# Tuning a minibinder against a Rikenellaceae DUF4251 protein

The target is a DUF4251 domain-containing protein from Rikenellaceae.

Target sequence: MLVAVGAWAISSRSSTHSSDEDEVQSALNIESNASPKQHTAEQQARIERRAARLAEYEKQMDSIIMSHNYKFIPQTMQQLPAGMMRNLVNPMYEITVWSQAVDVCIPFLKGYVPPYYPVVFNYVLPSVMGYTAEKSSNGWQITFKSTMFTATDFTFLFEVSPHYGDVVLTISSPFYNSVQYTGNIVGI

Starting minibinder: MFRYYFFLDGDKVEEKRRRFTEEDEKNADEVLKEATVIVLRKTKDENGNKKYELVKVFEGSEVLERMKKEGLEPTEENFIEEAKKMIKELQ

Every structure and outcome here is a computed prediction, not a measurement.

## Round 1

With E34D and E53D in the binder, predicted affinity rises sharply, and this variant becomes the current lead. Neither glutamate had a steady target contact. Now D53, on strand 4, hydrogen-bonds to target S99, binder K51 settles against that serine, and D34, in helix 1, grazes target N122. Shorter side chains may fit more neatly, though neither mutation can be credited alone.

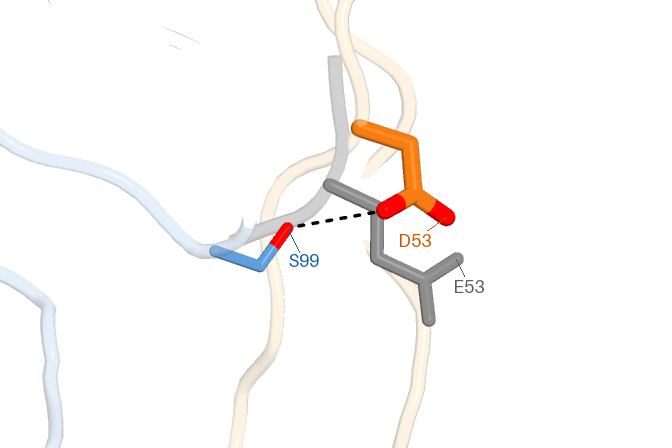
E53D beside target S99, with the old side chain gray, the new one orange and target residues blue. In every panel, a dashed line is a polar contact in that particular model; the description keeps to bonds found in a majority of the models.

## Round 2

R17Q and L40E send predicted affinity steeply down. No reliable complex emerges. The binder's loop residue R17 had no steady contact, whereas L40, on strand 3, lay against target W98. Putting a charge against that aromatic ring is the likelier problem.

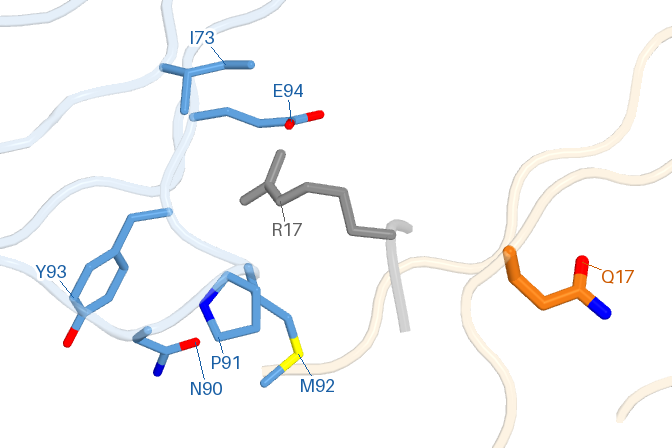
R17Q overlaid on the earlier pose, near target N90, P91, M92 and E94.

## Round 3

For Y5L with L54I, predicted affinity falls heavily, and the binder's placement becomes uncertain. Its Y5, on strand 1, touched target W98 and hydrogen-bonded to D103, a bond leucine cannot make. On strand 4, L54 covered target A101, V124 and P126, where isoleucine's earlier branching may fit poorly.

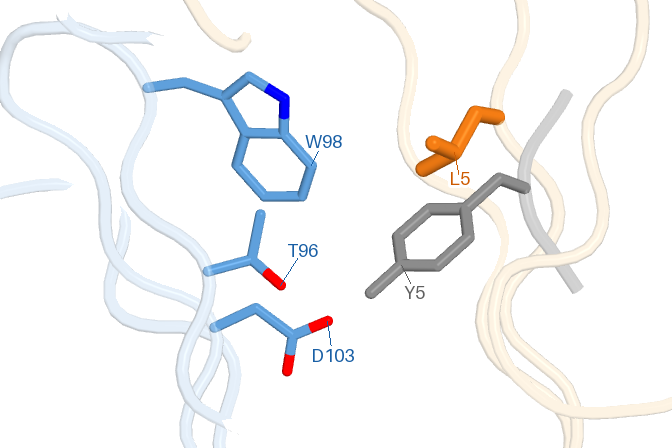
Y5L with target T96, W98 and D103.

## Round 4

R3Y and Y52V bring a large fall in predicted affinity, with no trustworthy docking. Binder R3, on strand 1, formed a salt bridge with target D103 and hydrogen bonds to N122 and the V104 backbone. Tyrosine lacks that charge. Valine also offers less surface than binder Y52, which rested on target N69 and W98.

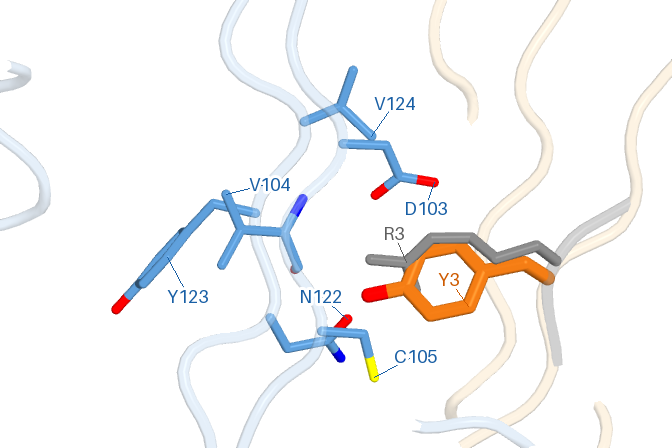
R3Y overlaid on the earlier pose, among target D103, V104, C105 and N122.

## Round 5

Pairing F2I with Y5F cuts predicted affinity sharply. The binding mode is left unresolved. Binder F2, in the opening loop, lay against target M92. Phenylalanine at position 5 keeps the ring but drops the hydroxyl that bonded to target D103, hinting that a polar group matters here, although F2I could also be responsible.

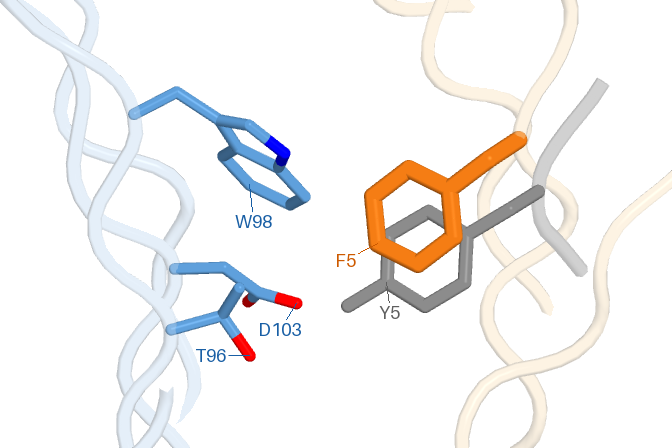
Y5F with target T96, W98 and D103.

## Round 6

After R3W and K50D, predicted affinity falls far below the current lead's. No convincing arrangement is found. Tryptophan cannot reproduce the salt bridge to target D103. Binder K50 hydrogen-bonded to target N69 through a backbone contact and to the backbone of I188, the target's last residue, whose terminal carboxylate might repel an aspartate.

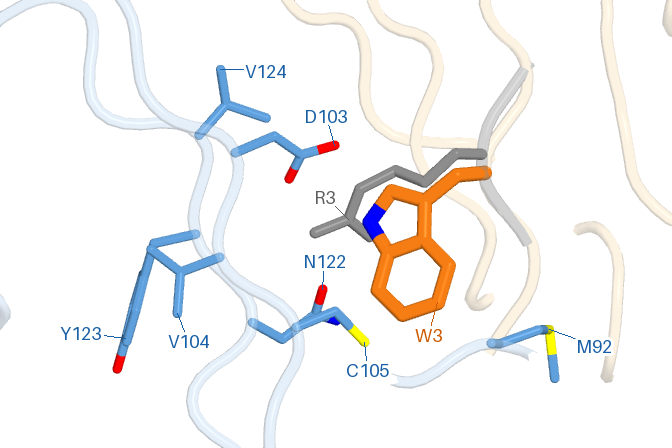
R3W overlaid on the earlier pose, near target M92, D103, C105 and N122.

## Round 7

K16R and D53N leave predicted affinity essentially unchanged, so the current lead stays. Neither residue at binder position 16 holds a steady contact. N53 only brushes target S99, and binder K51 loses it, while binder R17 gains target M92 and E94 and binder I38 gains W98. These changes may offset one another, or the side-chain bond to S99 may be dispensable.

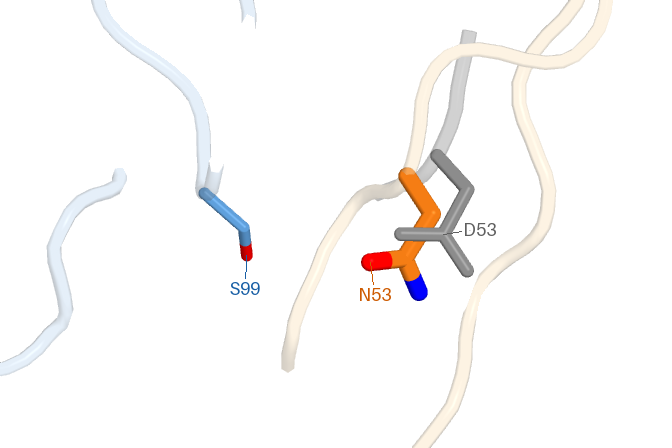
D53N beside target S99.

## Round 8

D34A with L54M lowers predicted affinity greatly. A34 gives up the faint touch on target N122, and M54 keeps target A101 and V124 but loses P126. Binder K50, K51 and V57 also lose contacts with target N69, S99 and V124, respectively, suggesting that strand 4 as a whole sits less snugly.

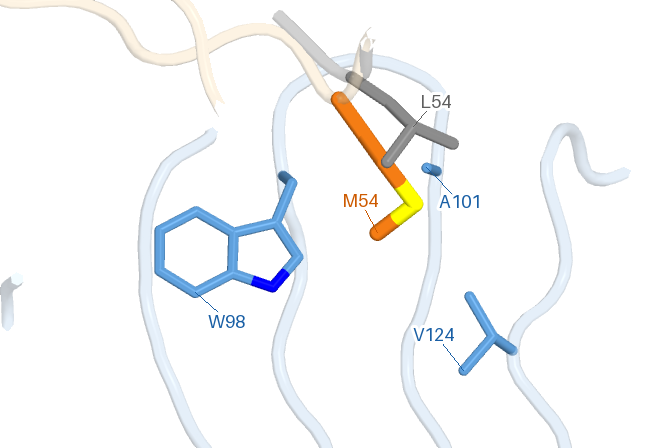
L54M near target W98, A101 and V124, with the old binder overlaid on the new pose.

## Round 9

R3M and K50Y produce a steep drop in predicted affinity. The complex cannot be modelled reliably. Methionine is long and flexible like arginine, but lacks the charge and hydrogen-bond donors that served target D103, V104 and N122. Tyrosine may likewise be a poor substitute for binder K50 beside target I188.

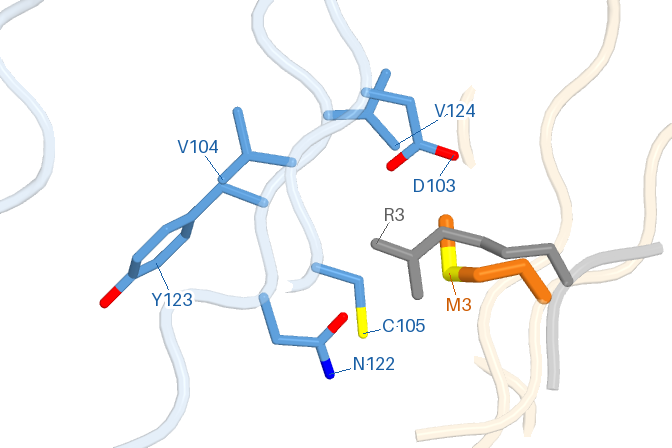
R3M overlaid on the earlier pose, among target D103, V104, C105 and N122.

## Round 10

With R3L and Y5W, predicted affinity plunges, and the binder finds no dependable position. Both original binder residues bonded to target D103. Leucine offers that carboxylate no partner, and tryptophan's bulky ring may not aim its NH as tyrosine aimed its hydroxyl.

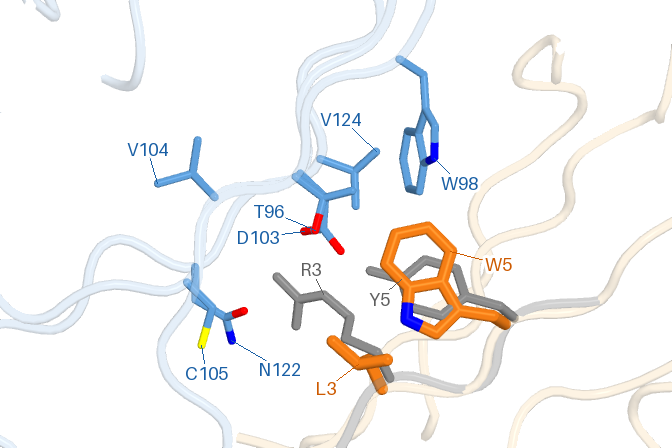
R3L and Y5W overlaid on the earlier pose, near target W98, D103 and N122.

## Round 11

F2I and K51H reduce predicted affinity by a wide margin. The binder shifts: I2 loses target M92, and binder M1 leaves target M92, Y93 and C105. H51 trades target S99 for contact and a hydrogen bond with N69. Binder R17 gains target M92 and a salt bridge to D103, and binder T36 reaches target V124, but these apparently cannot make up for the displaced opening loop.

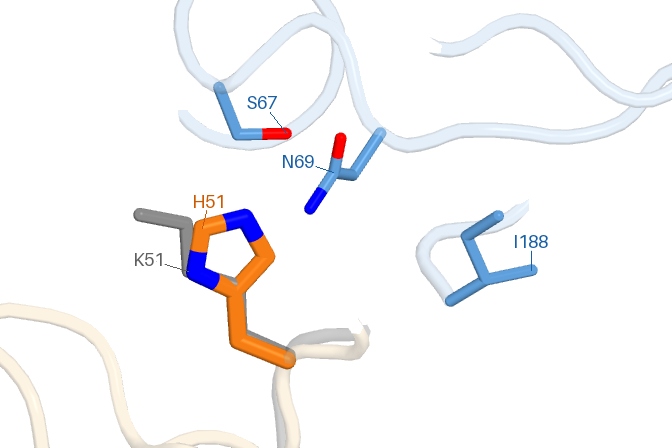
K51H near target S67, N69 and I188, with the old binder overlaid on the new pose.

## Round 12

L40E and K51A make predicted affinity fall sharply. No credible binding geometry remains. Alanine may be too short to preserve binder K51's contact with target S99. L40E has now fared badly with different partners, strengthening the inference that target W98 needs a nonpolar neighbour at this position.

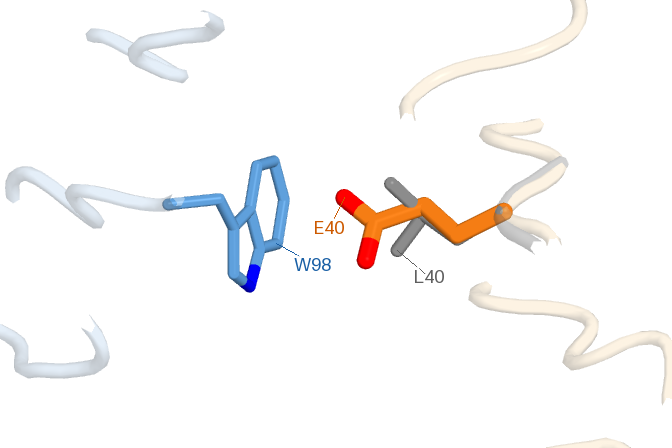
L40E overlaid on the earlier pose, beside target W98.

## Round 13

Predicted affinity falls with R19L and K51V. Binder loop position 19 has no steady contact before or after. V51 merely skims target S67, N69 and S99, and neighbouring K50 loses its bond to the target I188 backbone. Lysine's long chain may help seat this stretch of strand 4.

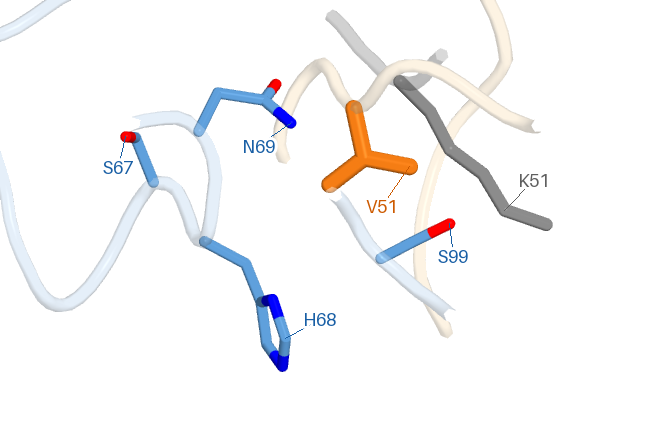
K51V with target S67, H68, N69 and S99.

## Round 14

Y52L with L54F drives predicted affinity far down. L52 still meets target W98, but its backbone hydrogen bond goes to N69 instead of S99. F54 keeps target A101 and P126 while losing V124. Although binder I38 gains target W98, distant M1 loses target Y93 and V120, and F2 loses M92. Reshaping strand 4 may therefore unsettle the other end of the interface.

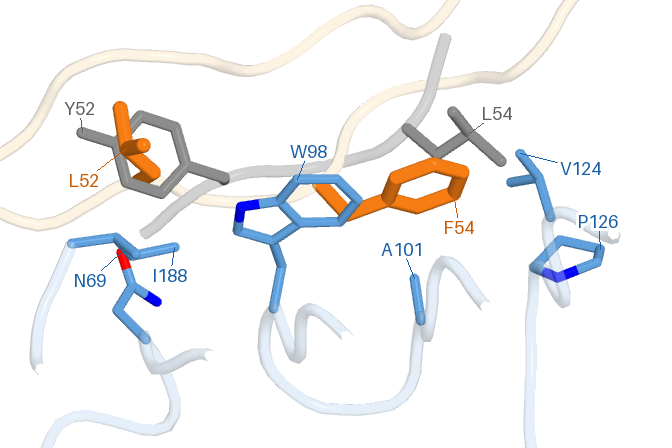
Y52L and L54F with target N69, W98, A101, V124 and P126.

## Round 15

M1F and L40N cause a major fall in predicted affinity. The docking is too uncertain to interpret. Binder M1 nestled among target M92, Y93, C105 and V120, where a rigid ring may not fit. Asparagine puts another polar group at position 40 beside target W98, suggesting that charge was not glutamate's only drawback.

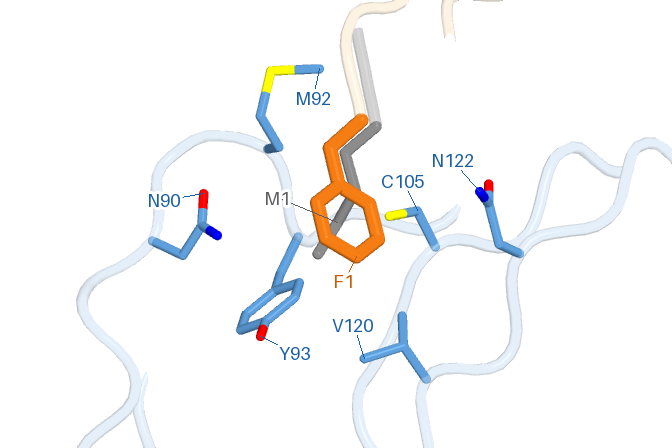
M1F with target M92, Y93, C105 and V120.

## Round 16

With Y5R and K16E, predicted affinity rises, making this variant the current lead. R5 keeps tyrosine's contact with target W98 and replaces its hydrogen bond with salt bridges to target E94 and D103, despite the like charge of target K71 nearby. Binder I38 gains target W98, while binder R18 loses target P91. E16, like K16, has no steady contact, so R5 is the likelier source of the gain, though it is not tested alone.

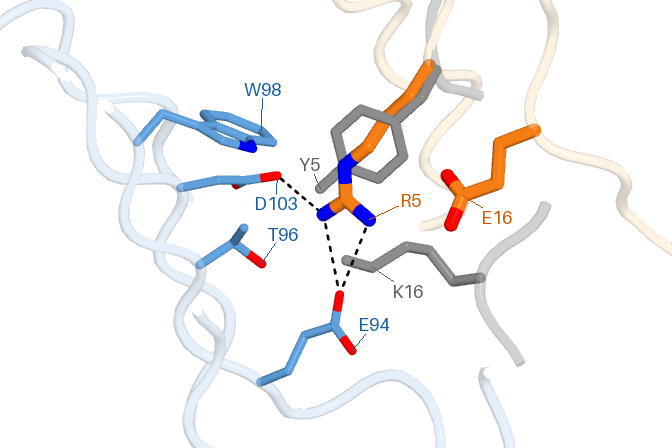
Y5R and K16E with target E94, T96, W98 and D103.

## The resulting design

The best design overall carries E34D and E53D from round 1 and Y5R and K16E from round 16. Its modelled interface is confident, and its predicted affinity is far above the starting design's.

Final sequence: MFRYRFFLDGDKVEEERRRFTEEDEKNADEVLKDATVIVLRKTKDENGNKKYDLVKVFEGSEVLERMKKEGLEPTEENFIEEAKKMIKELQ

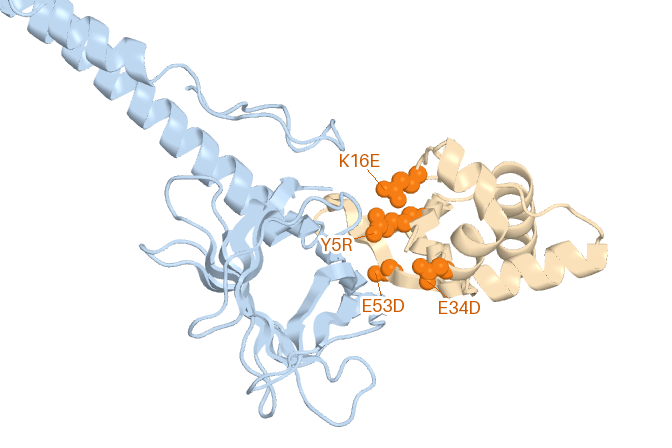
The final complex, with the target pale blue, the binder pale orange and side chains that differ from the start as orange spheres.

## What this target wants

Because mutations come in pairs, these preferences are inferences. The predictions favor positive charge facing the target's acidic residues: binder R3 for D103, with bonds to V104 and N122, and R5 for E94 and D103. Every variant lacking R3 fares badly, as do those with leucine, phenylalanine or tryptophan at position 5.

They also favor closely fitted nonpolar side chains: binder M1 and F2 around target M92, I38, L40 and Y52 around target W98, and L54 and V57 over the target's A101, V124 and P126 patch. Along strand 4, they favor keeping K50 and K51, the Y52 backbone bond to target S99, and a short polar residue at position 53.

Avoid polar residues at binder position 40, changes of shape at 1, 2, 52 and 54, and replacing the lysines at 50 and 51. Position 16, which makes no steady contact in the later designs, appears to tolerate either charge.